A proline near the start of a helix lies at the centre of this site on the CRISPR-associated endoribonuclease Cas2 from Verrucomicrobiae. A nanobody was modelled against that helix and the neighbouring strands. All structures were computer-generated, and effects on binding were predicted from them, not measured.

Target sequence: MLYLITYDVPSTKAGDRRRARLAKHLEGLALRVQFSVFEMEAPPERLPGILANLEPLLDAKEDSLRIYPLCGACAGRAIHLGRKALYEHGPLLWW

Starting nanobody, numbered sequentially along the chain: QVQLQESGGGLVQAGGSLRLSCAASGRGFRIYAMGWFRQAPGKEREFVTAIDWFDGSTNYADSVKGRFTISRDNAKNTAYLQMNSLKPEDTAVYYCAGVVTLEDRGGELYLYWGQGTQVTVSS

A model of the two together, with the target as the first chain:
Amino acid sequence: MLYLITYDVPSTKAGDRRRARLAKHLEGLALRVQFSVFEMEAPPERLPGILANLEPLLDAKEDSLRIYPLCGACAGRAIHLGRKALYEHGPLLWW
Amino acid sequence: QVQLQESGGGLVQAGGSLRLSCAASGRGFRIYAMGWFRQAPGKEREFVTAIDWFDGSTNYADSVKGRFTISRDNAKNTAYLQMNSLKPEDTAVYYCAGVVTLEDRGGELYLYWGQGTQVTVSS
């Protein structure tokens, strides 16, 4: 199953550190396709563990992280507009 | 929106067995996966097992493989944890976790936690 992972973390000193740790963690699990967007392939029985490991990396009041399951037929129909960034493992980590 | 309620915890002698249940209740949700975590005093919460709600595929922590079995009853929105050959090191608060979607949302996945049930294994 493919999942789209997106997050929004404030641009503060503490937020920059959380964003950097979050991105580094996700780079070990998923393909980074934009600065704050990852595509992850995992079976559903891995999700409770994956999500439980992500949860403490977030500030529950300041941060937002969303995960959308993508059906196989839907994943191949993604639309790209504007600059087509090839973003594999970005050096752009904010601290 | 979604509540997870654990039951079946208690005190048991080493080598004994217990069966935990976790019932999901509420309206307008679909379960993607359910699992169990545990937390012993002074330790971090750790993964125990989880199950794919659709096809029943399972994932176990190495420390419980062969002793614990997760199952589900889709009609009752309930996961079960059969714990056999219990050891004192299995003593912990056991938490149910559920990964769900909500009907009135954009299809994103949410993680819900139960309140926990105590399991104590005496030597």
């Amino acid at each position: 199953m493919l999942y789209l992972i997106t997050y929004d973390v404030p641009s503060t000193k503490a937020g920059d550190r959380r964003r950097a740790r979050l991105a580094k963690h996700l780079e070990g699990l998923a393909l980074r396709v934009q600065f704050s967007v990852f595509e992850m392939e995992a079976p559903p029985e891995r999700l409770p563990g994956i999500l439980a490991n992500l949860e403490p990396l977030l500030d529950a009041k300041e941060d937002s992280l969303r995960i959308y399951p993508l059906c196989g037929a839907c994943a191949g129909r993604a639309i790209h507009l504007g600059r087509k960034a090839l973003y594999e493992h970005g050096p752009l980590l904010w601290w | 929106q979604v509540q997870l309620q654990e039951s079946g915890g208690g005190l048991v002698q080493a080598g004994g067995s217990l069966r935990l249940s976790c019932a999901a209740s509420g309206r307008g949700f679909r379960i993607y996966a359910m699992g169990w975590f545990r937390q012993a005093p002074g330790k971090e919460r750790e993964f125990v097992t989880a199950i794919d709600w659709f096809d029943g595929s399972t994932n176990y922590a190495d420390s419980v493989k062969g002793r614990f079995t997760i199952s589900r009853d889709n009609a009752k929105n309930t996961a079960y944890l059969q714990m056999n050959s219990l050891k004192p090191e299995d003593t912990a608060v056991y938490y149910c976790a559920g990964v769900v979607t909500l009907e009135d949302r954009g299809g994103e996945l949410y993680l819900y936690w139960g309140q926990g049930t105590q399991v104590t294994v005496s030597s």

The nanobody's Ala33, Phe37, Ala50 and Val99 initially surrounded the central proline, target Pro48, while CDR3 reached the strand carrying target Ile67, Tyr68 and Pro69. Each round tested a nanobody replacement against the reference, the best design up to that point.

Round 1 tested Gly106Lys in CDR3, where the glycine only grazed target Tyr68. The variant ranked worse. It could not be placed reliably on the target, so its contacts were unknown, but the loop may have needed the backbone freedom of glycine.

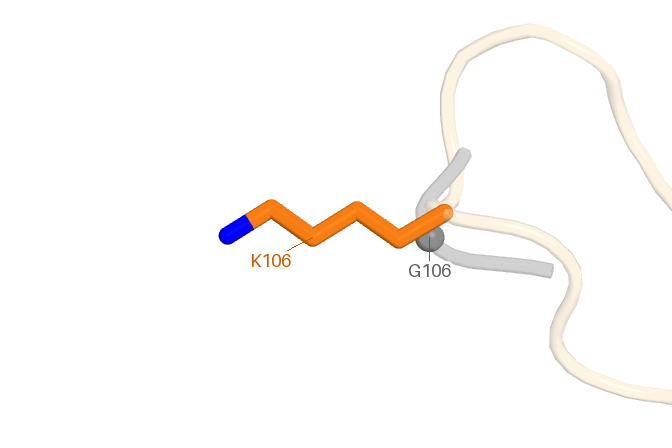
Gly106Lys, with no target residue near enough to draw; close-ups show the old side chain in gray, the new in orange and target residues in blue. Only one of the repeated predictions is pictured each time, with dashes for its possible hydrogen bonds; the text goes by what most predictions agree on, which may be fewer bonds.

In round 2, Glu108Ala removed a CDR3 glutamate that formed a salt bridge with target Arg66 and lay against Tyr68. Predicted binding improved, and the variant became the reference. Alanine kept the Tyr68 contact without the bridge. The ion pair may not have repaid the cost of stripping water from a charged group beside the aromatic ring.

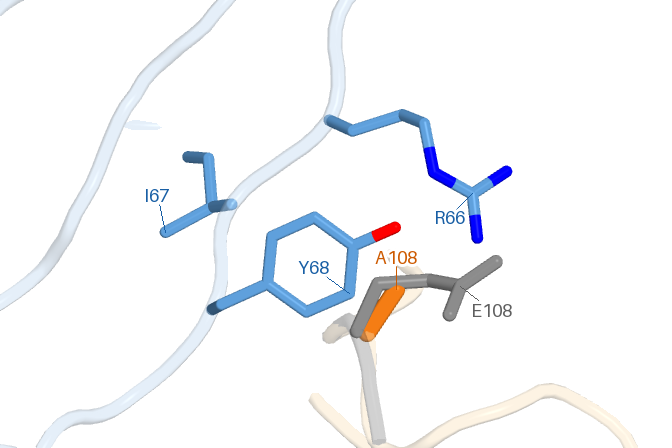
Glu108Ala with target Arg66, Ile67 and Tyr68.

Round 3 introduced Ala50Lys in CDR2, at an alanine resting against target Glu45 and Pro48. The modelled interaction became far weaker, and no dependable pose emerged. Although lysine could in principle pair with Glu45, the space beside Pro48 was probably too tight for it.

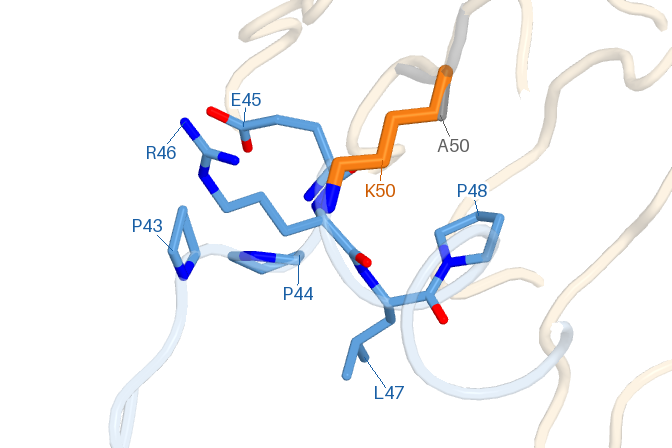
Ala50Lys overlaid on the reference pose, with target Pro43 through Pro48.

Tyr32Asp, in round 4, replaced a CDR1 ring that contacted target Tyr3, Pro44, Leu47 and Pro69. This design ranked worse. Aspartate only brushed Pro44, and a backbone hydrogen bond gained between nanobody Arg105 and target Arg66 did not make up the difference. A short, charged side chain was presumably unable to cover this largely nonpolar patch.

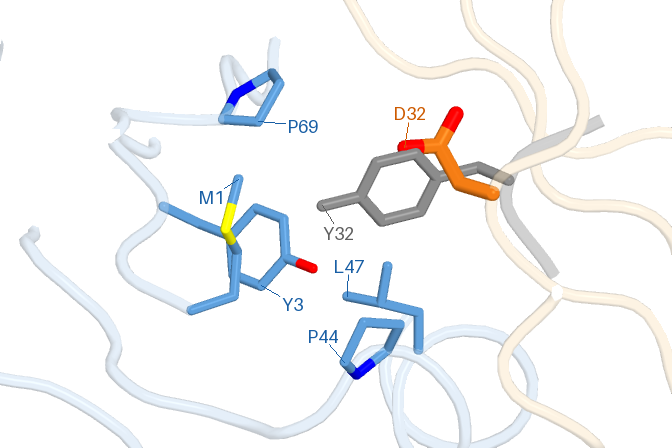
Tyr32Asp with target Met1, Tyr3, Pro44, Leu47 and Pro69.

Round 5 examined Leu109Arg in CDR3. The leucine sat against target Tyr3 and Pro69, and its backbone was hydrogen-bonded to that of Ile67. Predicted binding was greatly reduced. The arginine variant had no reliable pose, plausibly because a long, charged side chain fitted poorly among these hydrophobic groups.

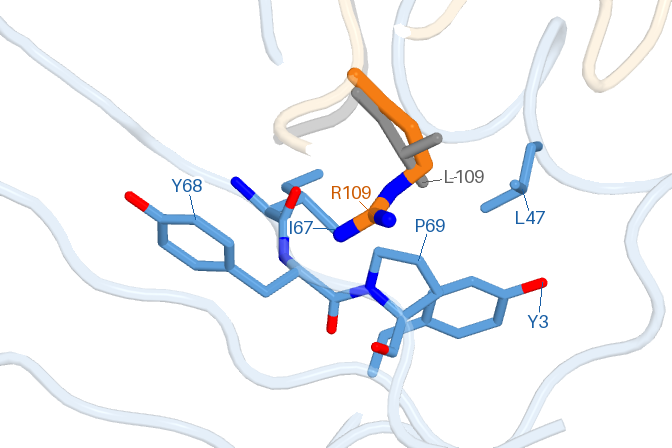
Leu109Arg overlaid on the reference pose, with target Tyr3, Leu47, Ile67, Tyr68 and Pro69.

For round 6, Gly107Ser added a small polar side chain where CDR3 skimmed target Ile67, Tyr68 and Pro69. The result ranked far worse, and its position on the target was uncertain. The loop may have passed the strand in a conformation that glycine adopts more easily than other residues.

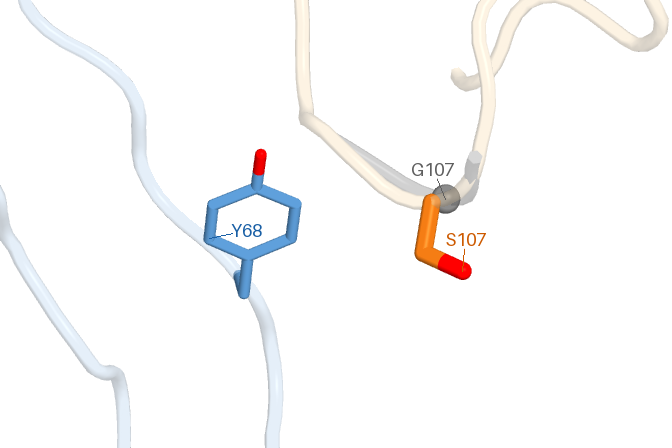
Gly107Ser with target Tyr68.

Round 7 tried Leu109Asp, again at the leucine that met target Tyr3 and Pro69 and shared a backbone hydrogen bond with Ile67. The modelled interaction weakened sharply, leaving no trustworthy pose. Since both charges had fared badly here, the loss of a well-fitting hydrophobic side chain was a likelier cause than the sign of the charge.

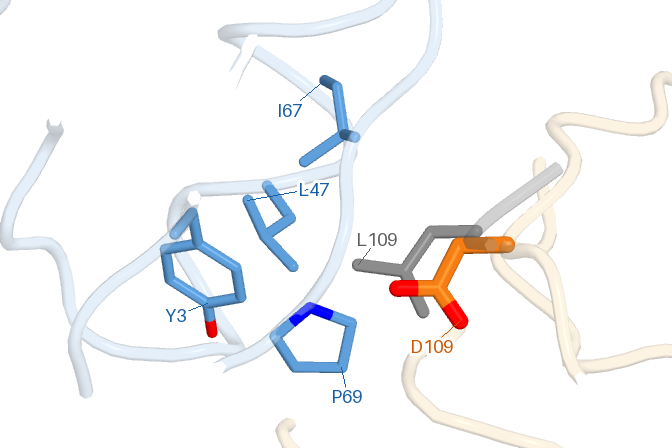
Leu109Asp overlaid on the reference pose, with target Tyr3, Leu47, Ile67 and Pro69.

In round 8, Tyr110Thr shortened a CDR3 residue that had only marginal contact with target Arg66. The variant ranked better and was carried forward. Threonine made no persistent target contact. Elsewhere, nanobody Arg105 gained a backbone hydrogen bond to Arg66, and Phe37 lost contact with target Gly49. The benefit was probably indirect, perhaps because threonine favours an extended backbone next to Leu109.

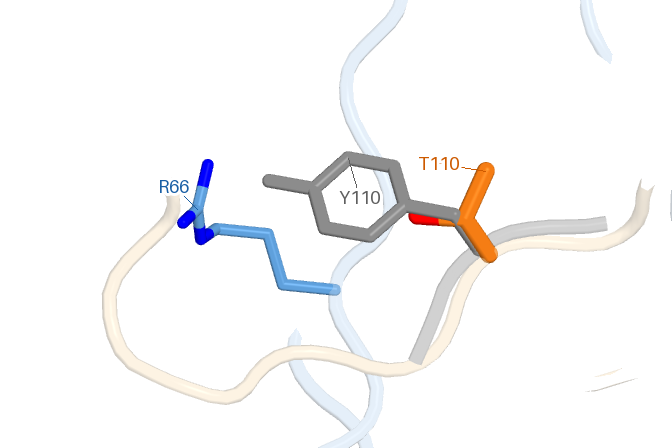
Tyr110Thr with target Arg66.

Round 9 applied Gly107Asn to the glycine lightly touching target Ile67, Tyr68 and Pro69. Predicted binding was reduced. Asparagine kept those light contacts, while nanobody Tyr32 gained target Tyr3 and Pro44, Phe37 regained Gly49, and Leu111 lost Glu55. These shifts gave no clear explanation. However, asparagine tolerates glycine-like backbone angles better than serine does, so its milder penalty was consistent with a conformational role for Gly107.

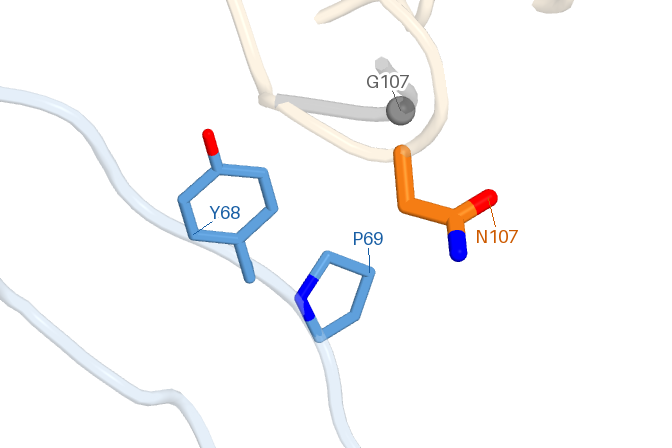
Gly107Asn with target Tyr68 and Pro69.

Leu102Asp, in round 10, put a charge at a CDR3 position with no lasting target contact. The ranking was essentially unchanged, and the reference was kept. Aspartate likewise stayed clear of the target, which probably explained the tolerance.

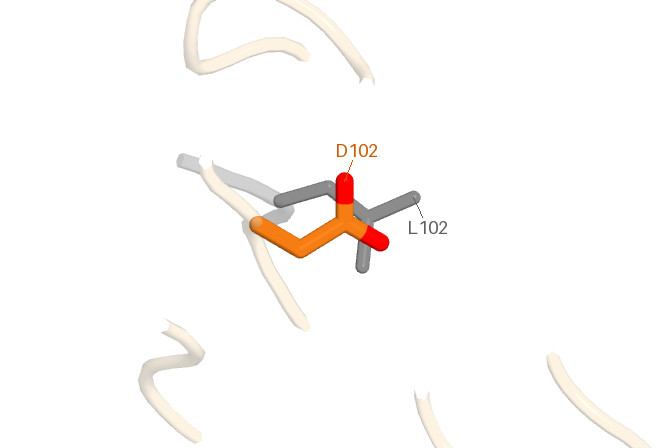
Leu102Asp, with no target residue near enough to draw.

Round 11 tested Asp52Ser in CDR2. The aspartate touched target Pro44 and Glu45, placing its negative charge near that of the glutamate. The modelled interaction became stronger, making this the new reference. Serine preserved both contacts; nanobody Tyr32 also gained target Tyr3, while Arg105 lost its backbone hydrogen bond to Arg66. Relief of charge repulsion was the most likely reason for the gain.

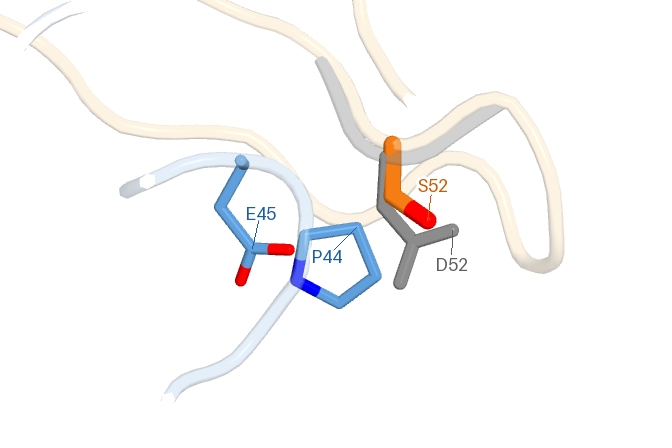
Asp52Ser with target Pro44 and Glu45.

In round 12, Tyr32Phe removed the hydroxyl from the CDR1 ring, which now lay against target Met1, Tyr3, Leu47 and Pro69. Predicted binding was about the same, so tyrosine stayed. Phenylalanine reproduced all these contacts. Together with the aspartate result, this suggested that the ring mattered and the hydroxyl contributed little.

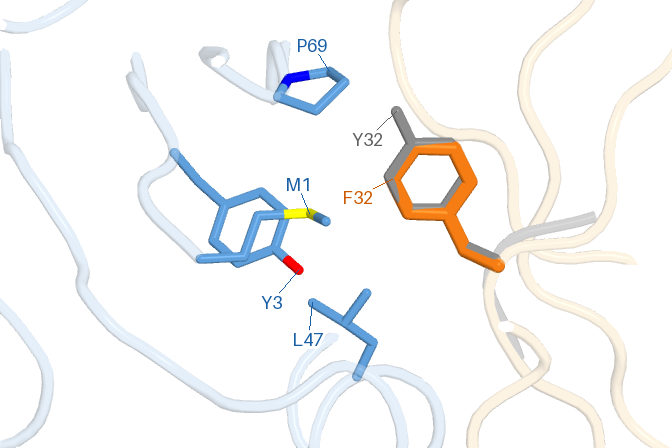
Tyr32Phe with target Met1, Tyr3, Leu47 and Pro69.

Round 13 enlarged the alanine beside target Tyr68 through Ala108Val. The variant ranked level with the reference and was not adopted. Valine touched Arg66 as well as Tyr68, but nanobody Tyr32 lost target Tyr3 and Thr101 lost Pro69. The changes may have cancelled, with either small nonpolar residue suiting this position.

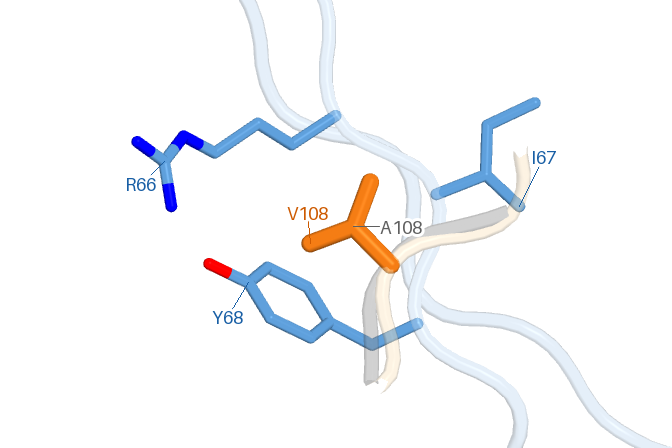
Ala108Val with target Arg66, Ile67 and Tyr68.

Leu111Lys followed in round 14, at a CDR3 leucine lying along the target helix against Leu51, Ala52 and Glu55. Predicted binding fell steeply. No pose could be assigned with confidence. Any attraction to Glu55 was probably outweighed by the loss of hydrophobic packing with Leu51 and Ala52.

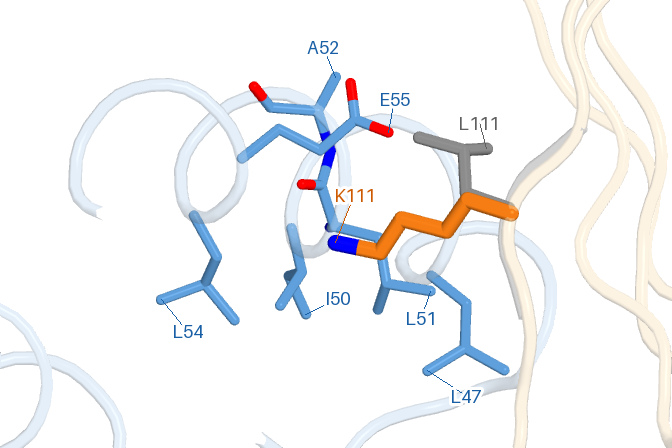
Leu111Lys overlaid on the reference pose, with target Leu47, Ile50, Leu51, Ala52, Leu54 and Glu55.

Round 15 made the replacement Ser57Lys in CDR2, where serine only just reached target Glu45. The modelled interaction hardly changed, and serine was retained. Lysine also merely grazed Glu45 and formed no salt bridge, perhaps because it remained mostly in solvent.

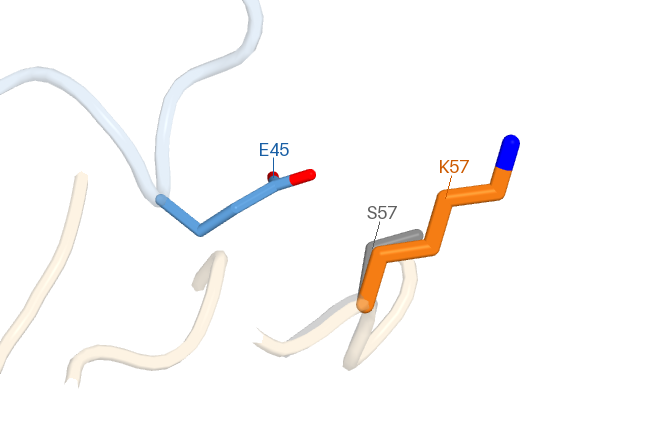
Ser57Lys with target Glu45.

In round 16, Leu109Tyr substituted an aromatic ring for the leucine, which by then contacted target Tyr3, Leu47, Ile67 and Pro69 and retained its backbone hydrogen bond to Ile67. The variant ranked far worse. Tyrosine kept only Pro69, and the backbone bond disappeared. Nanobody Tyr32 left Pro69, touching Pro44 and hydrogen-bonding to Tyr3; Phe37 gained target Gly49, while Ser52 lost Glu45 and Phe54 lost Met1. The ring was apparently too bulky, implying that this position required leucine's shape as well as its hydrophobicity.

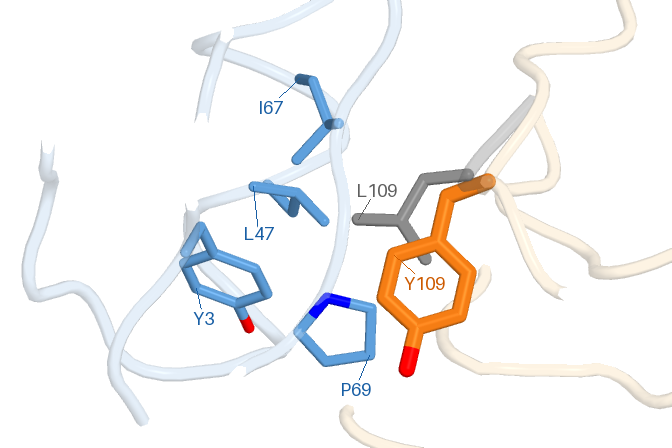
Leu109Tyr with target Tyr3, Leu47, Ile67 and Pro69.

Round 17 reversed a CDR3 charge with Arg105Glu, at an arginine in faint contact with target Tyr68. Predicted binding was effectively unchanged, and the reference stood. Glutamate brushed Arg66 without forming a salt bridge, suggesting that charge mattered little at this edge of the interface.

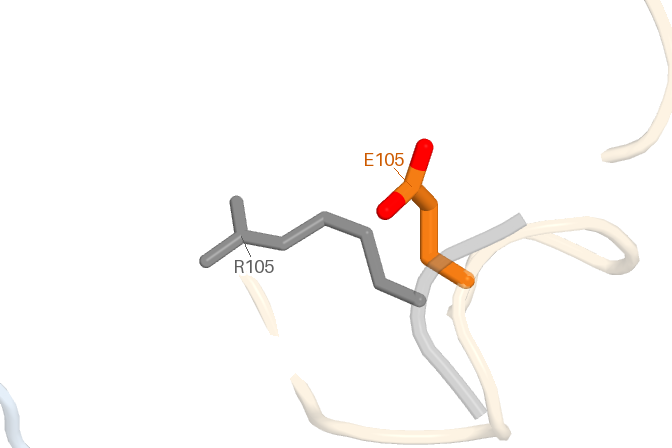
Arg105Glu, with no target residue near enough to draw.

Round 18 tested Ala33Val in CDR1, where the alanine sat directly against target Pro48. The modelled interaction became much weaker. Valine touched both Pro44 and Pro48, nanobody Tyr32 gained a Pro44 contact and a hydrogen bond to Tyr3, and Phe37 gained target Gly49. However, Ser52 lost Pro44 and Glu45, and Phe54 lost Met1. The extra bulk probably pushed CDR2 away from the target.

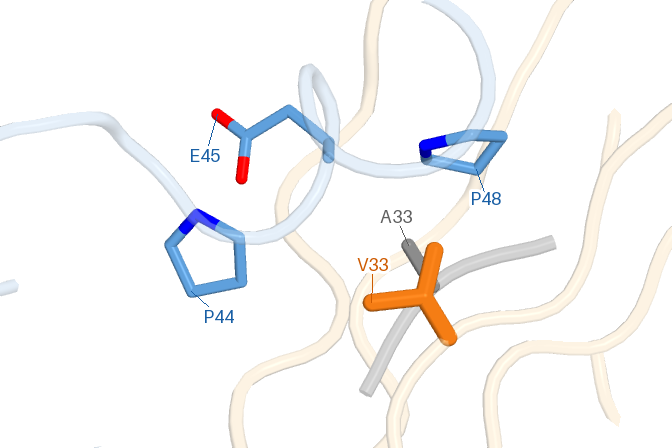
Ala33Val with target Pro44, Glu45 and Pro48.

The best design overall was the reference from round 11, carrying Asp52Ser/Glu108Ala/Tyr110Thr. It ranked far better than the starting nanobody, and its interface was predicted with confidence.

Final sequence: QVQLQESGGGLVQAGGSLRLSCAASGRGFRIYAMGWFRQAPGKEREFVTAISWFDGSTNYADSVKGRFTISRDNAKNTAYLQMNSLKPEDTAVYYCAGVVTLEDRGGALTLYWGQGTQVTVSS

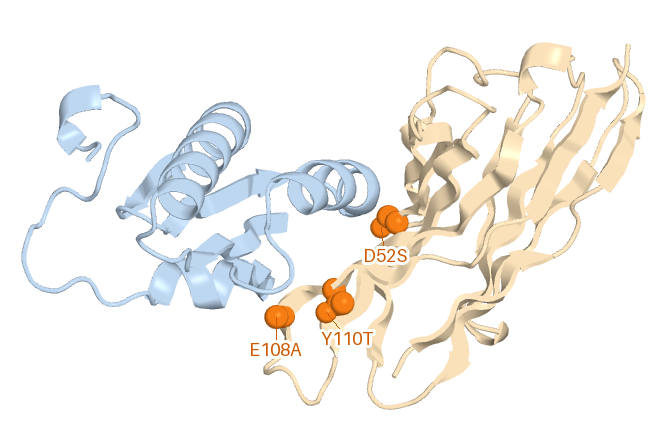
The final complex, with the target in pale blue, the nanobody in pale orange and side chains differing from the start as orange spheres.

Taken together, the predictions favoured a closely fitted, largely nonpolar surface. Around target Pro48, they preferred alanine at nanobody positions 33 and 50 to the larger residues tried. The patch formed by target Met1, Tyr3, Leu47 and Pro69 called for an aromatic ring at position 32, either tyrosine or phenylalanine. Leucine was favoured at 109, where it nestled among target Tyr3, Leu47, Ile67 and Pro69 and made a backbone hydrogen bond to Ile67, and at 111, against target Leu51 and Ala52. Nanobody Phe37, Val99 and Trp113 also covered the helix, the last hydrogen-bonding to Glu55, but were never varied.

Around this core, the predictions favoured neutral serine at nanobody position 52 beside target Glu45, alanine or valine at 108 beside target Tyr68, threonine over tyrosine at 110, and glycine at 106 and 107. Positions 57, 102 and 105 accepted new charges without benefit. The features to avoid were added bulk at 33, 50 or 109, acidic residues at 52 or 108, and charges in place of the hydrophobic contacts, even where an oppositely charged target residue lay nearby.